# Nanobody substitutions against an alphaproteobacterial DNA-binding protein

The target was a DNA-binding protein from Alphaproteobacteria.

Target sequence: MDIRDIFAQNIRRVRRQRGVSQEELASLANIDRTYVSALERSVYSASLDVVASIAKALDVEPHELLLKSRRN

Starting nanobody, numbered sequentially along the chain: QVQLVESGGGLVQPGGSLRLSCAASGSGFSKAIVGWYRQAPGEQRESVASMFGPDDIEYADSVKGRFTISRDNAKNTVALQMNSLKPEDTAVYYCHALRANSYGYVQYWGQGTQVTVSS

Predicted complex (target, then binder):
């Protein structure tokens, strides 16, 4: 599984657990909503700074967004 | 750099159709995520349609089943076919392109084209 896919899956999972829409996440992370959607679709590779901004917006540590799903 | 110019807006009655077109100039258009946003008076600009890949398209819920985005890379154009138009679709429509860069992304906007749906 590609790291972009792992990041996309974790953003989607954590965002939904927090009840946060893509638009709300974009606002919290100060990035464009289309870019959030692109990341969740594994279209682009995020910079470390973008990973950190999204993690802060979702109130998790950056490494949590880069760990493989625990469900097998 | 990418420059975007919209066309095809106008006045139409409810239930009618319009086709918007966006002509791109500059390099890199074929690699961009392209889409359409709209802004009604007193409202914030909202995403209407985005094309992330040939078979990977996202529409706003309010336009699903009525609007269709399409793209012609040979002509560097993107189009929005709008059917079954409603008064609530009245807005300025903006062509949008977004590309990743090393810091995040860069985006480009057209100047907008007015669509008015009124009886």
């Amino acid at each position: 599984m590609d790291i972009r896919d792992i990041f996309a899956q974790n953003i989607r999972r954590v965002r939904r657990q927090r009840g946060v829409s893509q638009e709300e996440l974009a606002s919290l992370a100060n990035i464009d909503r289309t870019y959030v959607s692109a990341l969740e679709r594994s279209v682009y590779s995020a910079s470390l700074d973008v990973v950190a901004s999204i993690a802060k917006a979702l109130d998790v540590e950056p490494h949590e967004l880069l760990l493989k799903s625990r469900r097998n | 750099q990418v420059q975007l110019v919209e066309s095809g807006g106008g006045l139409v009655q409810p239930g009618g159709s319009l086709r918007l077109s966006c002509a791109a100039s500059g390099s890199g258009f074929s690699k961009a995520i392209v889409g359409w946003y709209r802004q009604a008076p007193g409202e914030q600009r909202e995403s209407v349609a985005s094309m992330f890949g040939p078979d990977d398209i996202e529409y706003a819920d309010s336009v699903k089943g009525r609007f269709t985005i399409s793209r012609d890379n040979a002509k560097n154009t993107v189009a929005l076919q709008m059917n079954s138009l409603k008064p609530e679709d009245t807005a300025v429509y903006y062509c949008h392109a977004l590309r990743a860069n090393s810091y995040g992304y860069v985006q480009y906007w057209g100047q907008g084209t007015q669509v008015t749906v009124s009886s």

All structures and binding outcomes here were computed, and none was measured.

## D to N at position 55, D to I at position 56, S to D at position 102

One would expect this candidate to bind far more weakly than the starting design, the current lead. The model could not place it reliably. In CDR2, D56 had formed a salt bridge with target R41, which isoleucine cannot do, whereas binder D55 and S102 had made little or no contact. The lost charge was a plausible but unisolated cause.

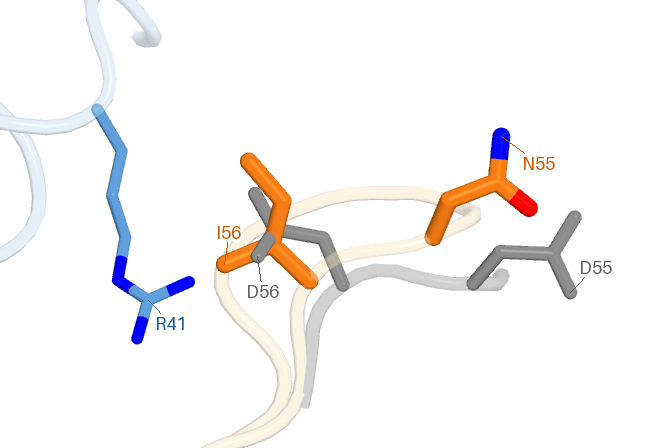
D to I at 56 and D to N at 55, overlaid on the earlier pose near target R41, with old side chains gray, new ones orange and target residues blue. Dashes in these pictures mark polar contacts in a single prediction; the text counts only contacts that most of the models share.

## L to M at position 98, Y to Q at position 103, Y to V at position 105

Under these CDR3 substitutions, predicted binding was much worse, and no dependable pose emerged. Binder L98 had rested against target D32, T34, Y35 and Y44. Binder Y105 had covered target I31, D32 and Y35 and hydrogen-bonded to the D32 backbone, while Y103 was peripheral. Valine has neither tyrosine's reach nor its hydroxyl, which may have mattered.

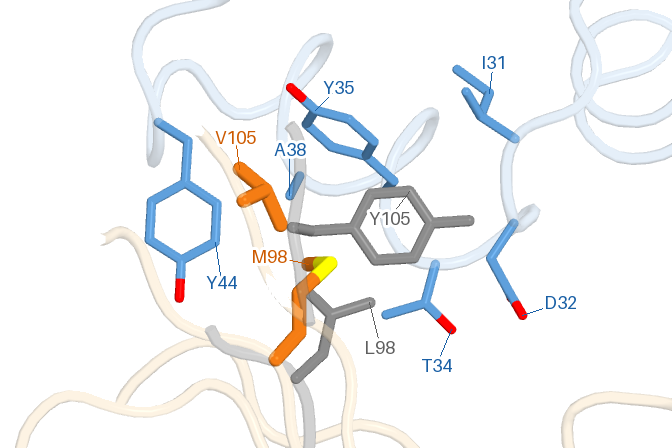
L to M at 98 and Y to V at 105, with target I31, D32, T34, Y35, A38 and Y44.

## S to E at position 102

With E102 in place, the target was predicted to be engaged about as well as by the current lead, which was retained. Serine and glutamate alike only grazed target S47, so this CDR3 position apparently had room for a charge. A new backbone hydrogen bond from binder K31 to target Y44 brought no evident benefit.

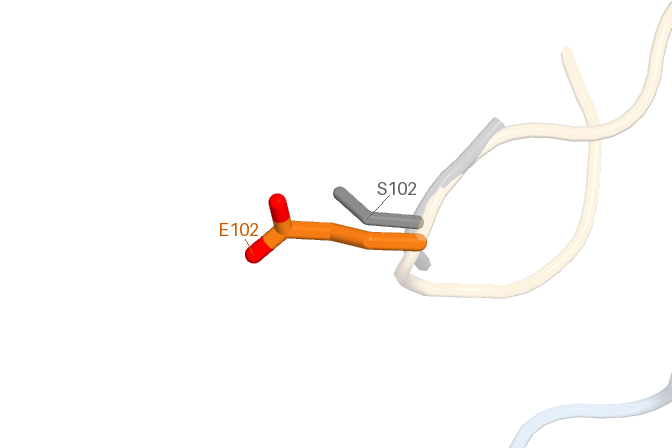
S to E at 102, with no target residue close enough to draw.

## F to I at position 52, D to Q at position 56, Y to M at position 105

This candidate was predicted to associate far less readily than the current lead, and its position on the target was uncertain. In CDR2, the F52 ring had lain across target T34, S37, A38, R41 and V43. It disappeared along with the binder's D56 charge and Y105 ring, so the blame could not be apportioned.

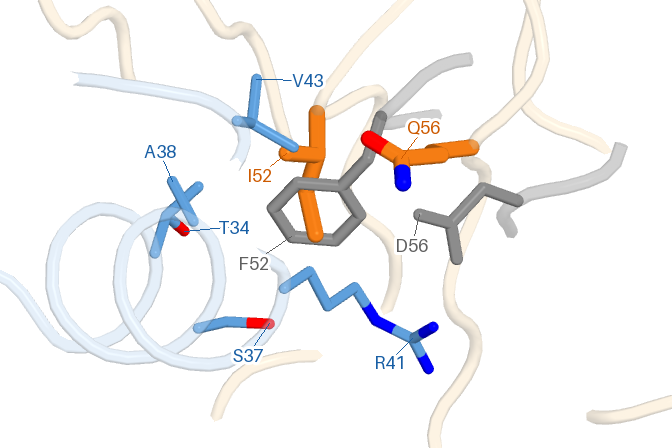
F to I at 52 and D to Q at 56, with target T34, S37, A38, R41 and V43.

## K to S at position 31, F to G at position 52, Y to R at position 105

The prediction here was a probable, and large, impairment, with no trustworthy complex. Binder K31, in CDR1, had only brushed target Y44. The likelier trouble was that glycine stripped away the F52 side chain while arginine put a flexible charge where binder Y105 had met target I31 and Y35.

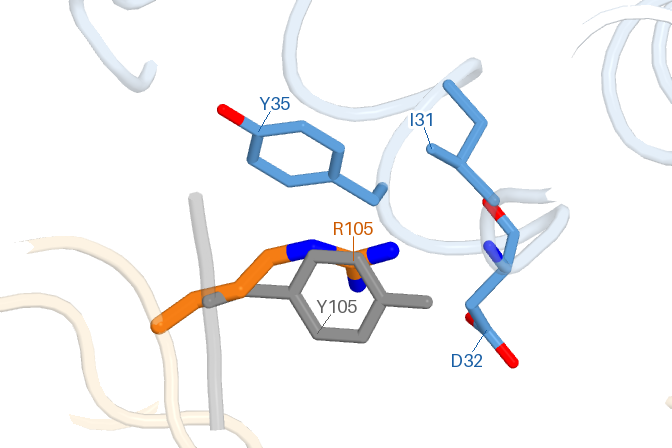
Y to R at 105, overlaid on the earlier pose near target I31, D32 and Y35.

## I to F at position 33, G to F at position 104

One would expect this pair to bind much more weakly than the current lead, and the model settled on no convincing arrangement. Binder I33, in CDR1, had nestled against target V43 and Y44, while binder G104 skimmed target Y35 and V50. Either new ring may have been too bulky.

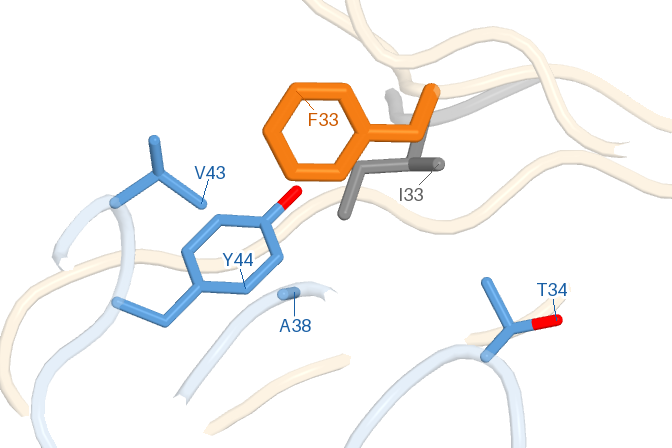
I to F at 33, with target T34, A38, V43 and Y44.

## H to R at position 96

Under this CDR3 substitution, predicted binding was better, and the candidate became the current lead. Histidine had scarcely reached target D32 and T34. The longer, positive arginine formed a salt bridge with D32 and a hydrogen bond to T34, which probably explained the gain.

Elsewhere, binder K31 and I33 gained backbone hydrogen bonds to target Y44, and I33 reached target A38. Framework Y37 gave up its hydrogen bond to target D32.

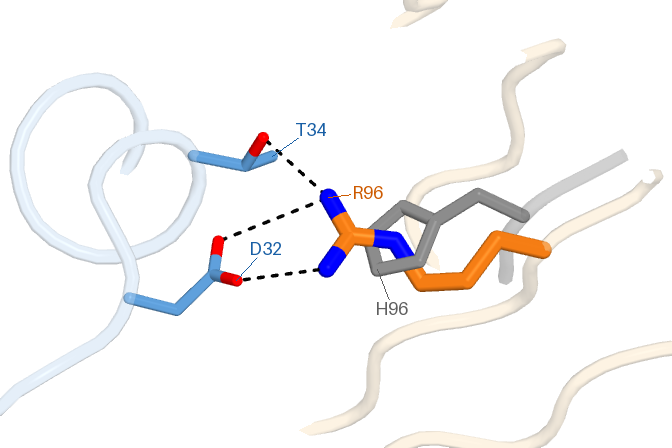
H to R at 96, with target D32 and T34.

## Y to T at position 103, Q to R at position 107

With T103 and R107 in place, the modelled target was engaged better than by the current lead, and both were carried forward. Threonine kept the backbone hydrogen bond to target S47 that tyrosine made in the lead. At CDR3 position 107, glutamine had hardly met target D32, whereas arginine lay against it and formed a salt bridge. That pairing was the visible change, though the substitutions were not separated here.

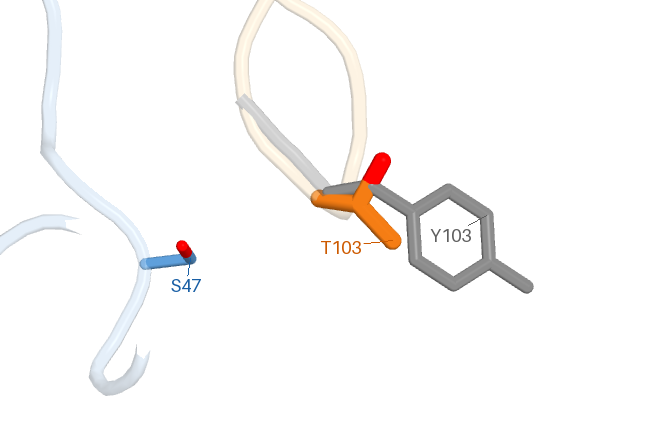
Y to T at 103, with target S47.

## F to L at position 52, D to L at position 56, T to D at position 103

This candidate was predicted to associate less readily than the current lead. Binder L52 retained target T34, S37 and A38 but fell short of R41. Binder L56 still touched R41, without a salt bridge, and D103 lost the backbone bond to target S47. Binder I33, L98 and R107 also shed some packing, so the damage looked distributed.

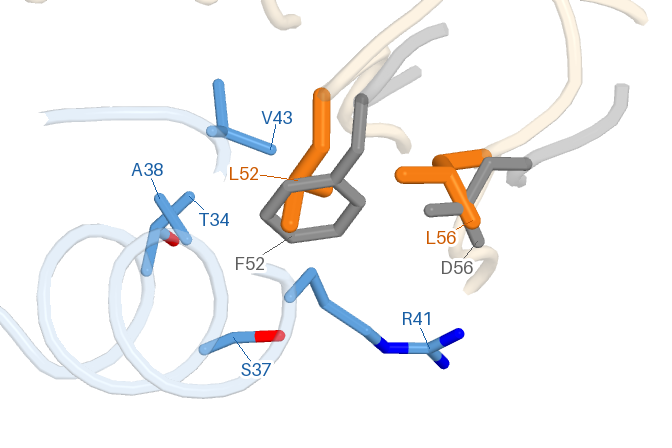
F to L at 52 and D to L at 56, with target T34, S37, A38, R41 and V43.

## A to G at position 32, T to S at position 103

These substitutions were a probable impairment in the model. At CDR1 position 32, glycine grazed target Y44 just as alanine had. Binder S103 lost the backbone bond to target S47, and those from binder K31 to target Y44 and binder G104 to target Y35 went too. Binder L98 traded target T34 for Y44. Smaller residues may have loosened the loops.

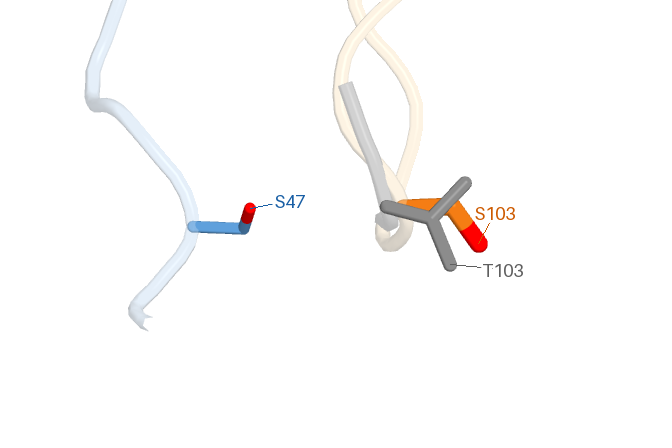
T to S at 103, with target S47.

## F to L at position 52, G to D at position 104

One would expect this candidate to bind far more weakly than the current lead. Binder L52 missed target A38 and R41, and D104 lost the backbone bond that glycine had made to target Y35. Binder I33 and L98 also lost contacts. As with phenylalanine earlier, a side chain at 104 may have fitted poorly, but it never came alone.

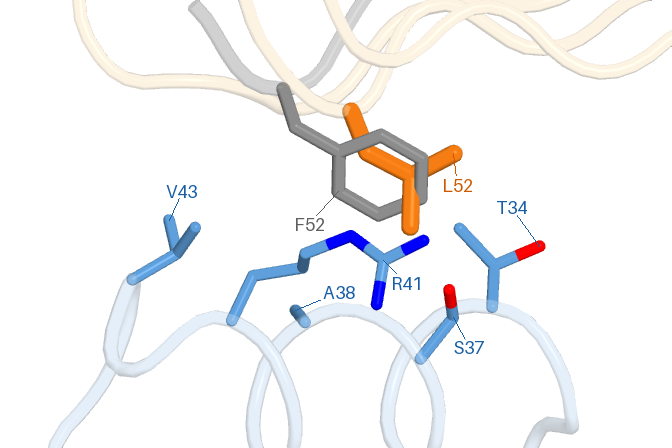
F to L at 52, with target T34, S37, A38, R41 and V43.

## R to H at position 96

Under this reversion, predicted binding was worse than for the current lead. Histidine hydrogen-bonded to target D32 and rested against T34, but the salt bridge was gone. Binder I33 also lost its backbone bond to target Y44, and L98 its contact with target T34. In this background, arginine's charge appeared useful.

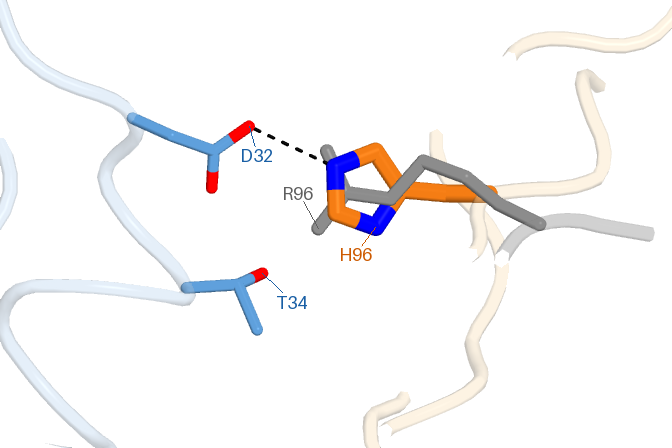
R to H at 96, with target D32 and T34.

## E to Y at position 58, T to Q at position 103

With Y58 and Q103 in place, predicted engagement was far worse than for the current lead. In CDR2, E58 had formed salt bridges with target R33 and R41 and a hydrogen bond to target S37. Neutral tyrosine merely brushed R41, presumably a poor match for this basic patch. Binder Q103 also lost the backbone bond to target S47, so the cost may have been shared.

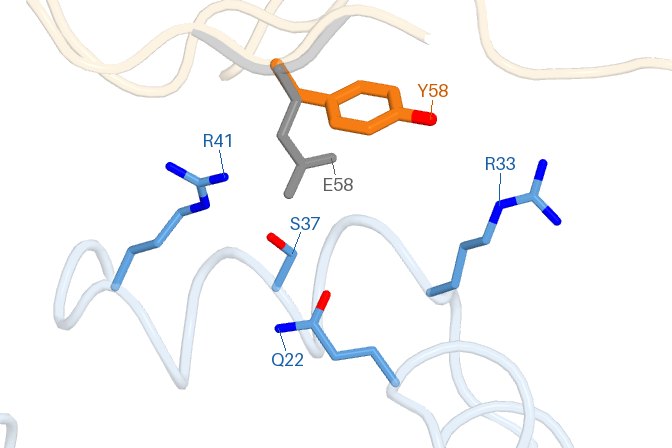
E to Y at 58, with target Q22, R33, S37 and R41.

## A to T at position 32, E to N at position 58, Y to K at position 105

This candidate was predicted to associate much less readily than the current lead and could not be positioned with any certainty. Binder A32 had made little contact. However, asparagine could not reproduce the salt bridges of binder E58, and lysine lacked the ring that binder Y105 had laid against target I31 and Y35. Either loss could have contributed.

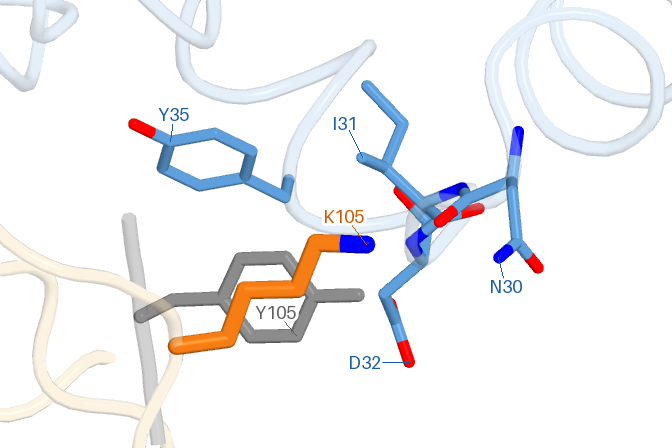
Y to K at 105, overlaid on the earlier pose near target N30, I31, D32 and Y35.

## A to F at position 32, R to H at position 96, T to I at position 103

The model made this combination a probable improvement, and it became the current lead. Binder F32 had no consistent target contact, H96 exchanged the salt bridge to target D32 for a hydrogen bond, and I103 kept the backbone bond to target S47. Framework Y37 gained a hydrogen bond to the target T34 backbone, while binder K31 and I33 lost theirs to target Y44.

The contacts did not explain the gain. Since the reversion at 96 had hurt on its own, F32, I103 or both presumably compensated, perhaps by shaping the loops.

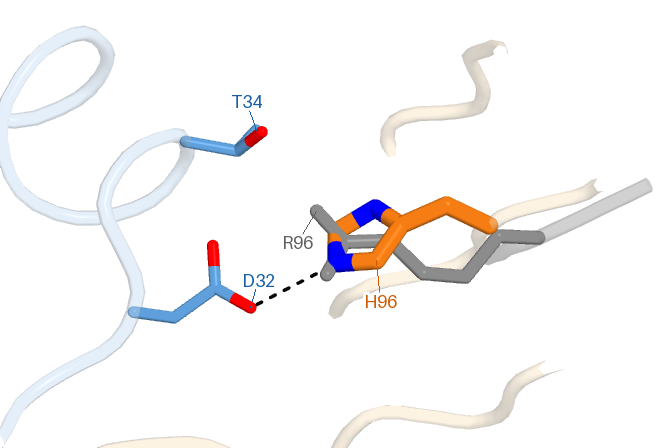
R to H at 96, with target D32 and T34.

## L to V at position 98, A to G at position 100, Y to E at position 105

One would expect this CDR3 candidate to bind far more weakly than the current lead. Yet binder V98 kept target D32 and Y35 and added T34, and E105 reproduced the tyrosine's contacts. Binder G100 lost alanine's snug contact with target Y44, and E58 its packing against target R41. These changes seemed small for such a drop, and repulsion between binder E105 and target D32 may have added to it.

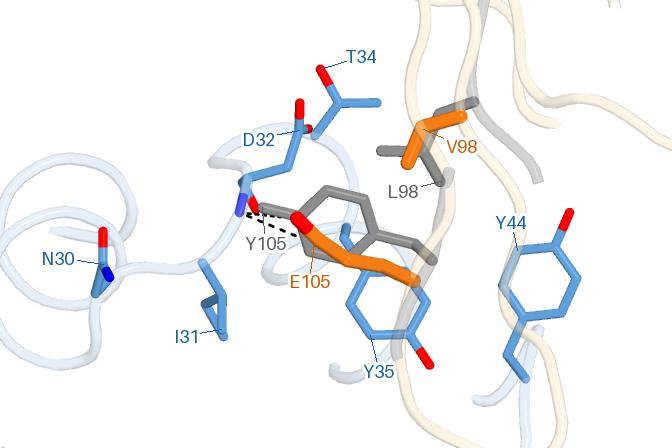
Y to E at 105 and L to V at 98, with target N30, I31, D32, T34, Y35 and Y44.

## I to P at position 33, F to W at position 52

Under these substitutions, predicted binding was much worse than for the current lead, with no credible docking. Binder I33 had leaned on target Y44, and proline could have distorted CDR1. Tryptophan may equally have overfilled the space that binder F52 occupied between target T34 and V43.

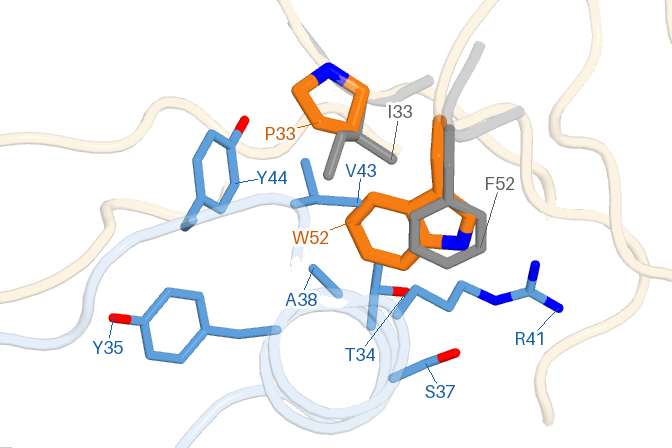
F to W at 52 and I to P at 33, overlaid on the earlier pose near target T34, Y35, S37, A38, R41, V43 and Y44.

## R to Q at position 107

With Q107 restored, predicted engagement was far worse than for the current lead. Glutamine still lay against target D32 but formed no salt bridge. Binder H96 also lost its hydrogen bond to D32, though framework Y37 gained one. This lone substitution suggested that the positive charge at 107 mattered greatly, at least with histidine at 96.

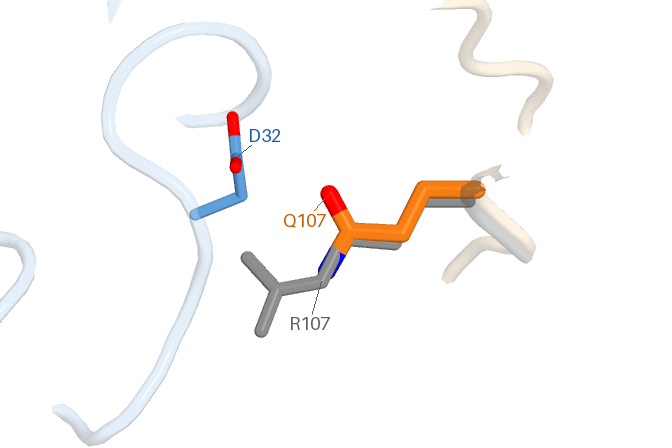
R to Q at 107, with target D32.

## The final design

The best design carried A to F at position 32, Y to I at position 103 and Q to R at position 107. It was predicted to bind far better than the start, with a confidently modelled interface.

Final sequence: QVQLVESGGGLVQPGGSLRLSCAASGSGFSKFIVGWYRQAPGEQRESVASMFGPDDIEYADSVKGRFTISRDNAKNTVALQMNSLKPEDTAVYYCHALRANSIGYVRYWGQGTQVTVSS

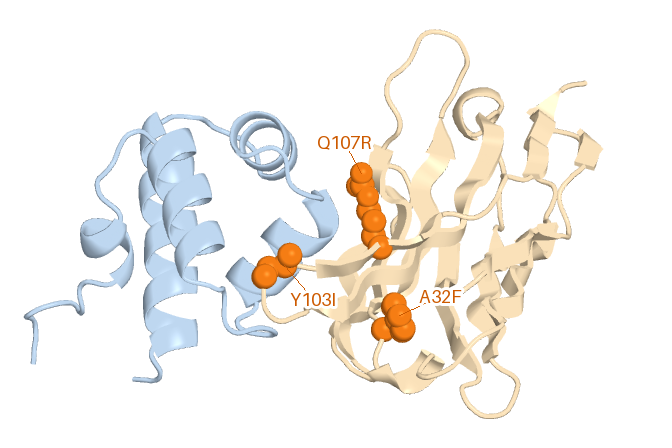
The final complex, with the target pale blue, the binder pale orange and side chains that differ from the start as orange spheres.

## What the target wants from a binder

The predictions favored a positive side chain beside target D32, the lesson best supported by single substitutions. Arginine served at binder position 107 and also helped at 96, although the best design had histidine there.

Opposite target R33 and R41, they favored acids, with binder E58 pairing with both and D56 with R41. Between the charged sites, they favored binder F52 over target T34, S37, A38, R41 and V43, and binder L98 and Y105 against target D32 and Y35. The small hydrophobic side chains of binder I33 and A100 suited target Y44. These preferences were less certain, because those positions changed only in combination.

At binder position 103, the favored designs carried threonine or isoleucine and kept the backbone bond to target S47, while position 102 tolerated glutamate. The predictions argued against candidates that neutralized the CDR2 acids or R107, resized F52, replaced Y105, added a side chain at 104, or put a ring at binder position 33.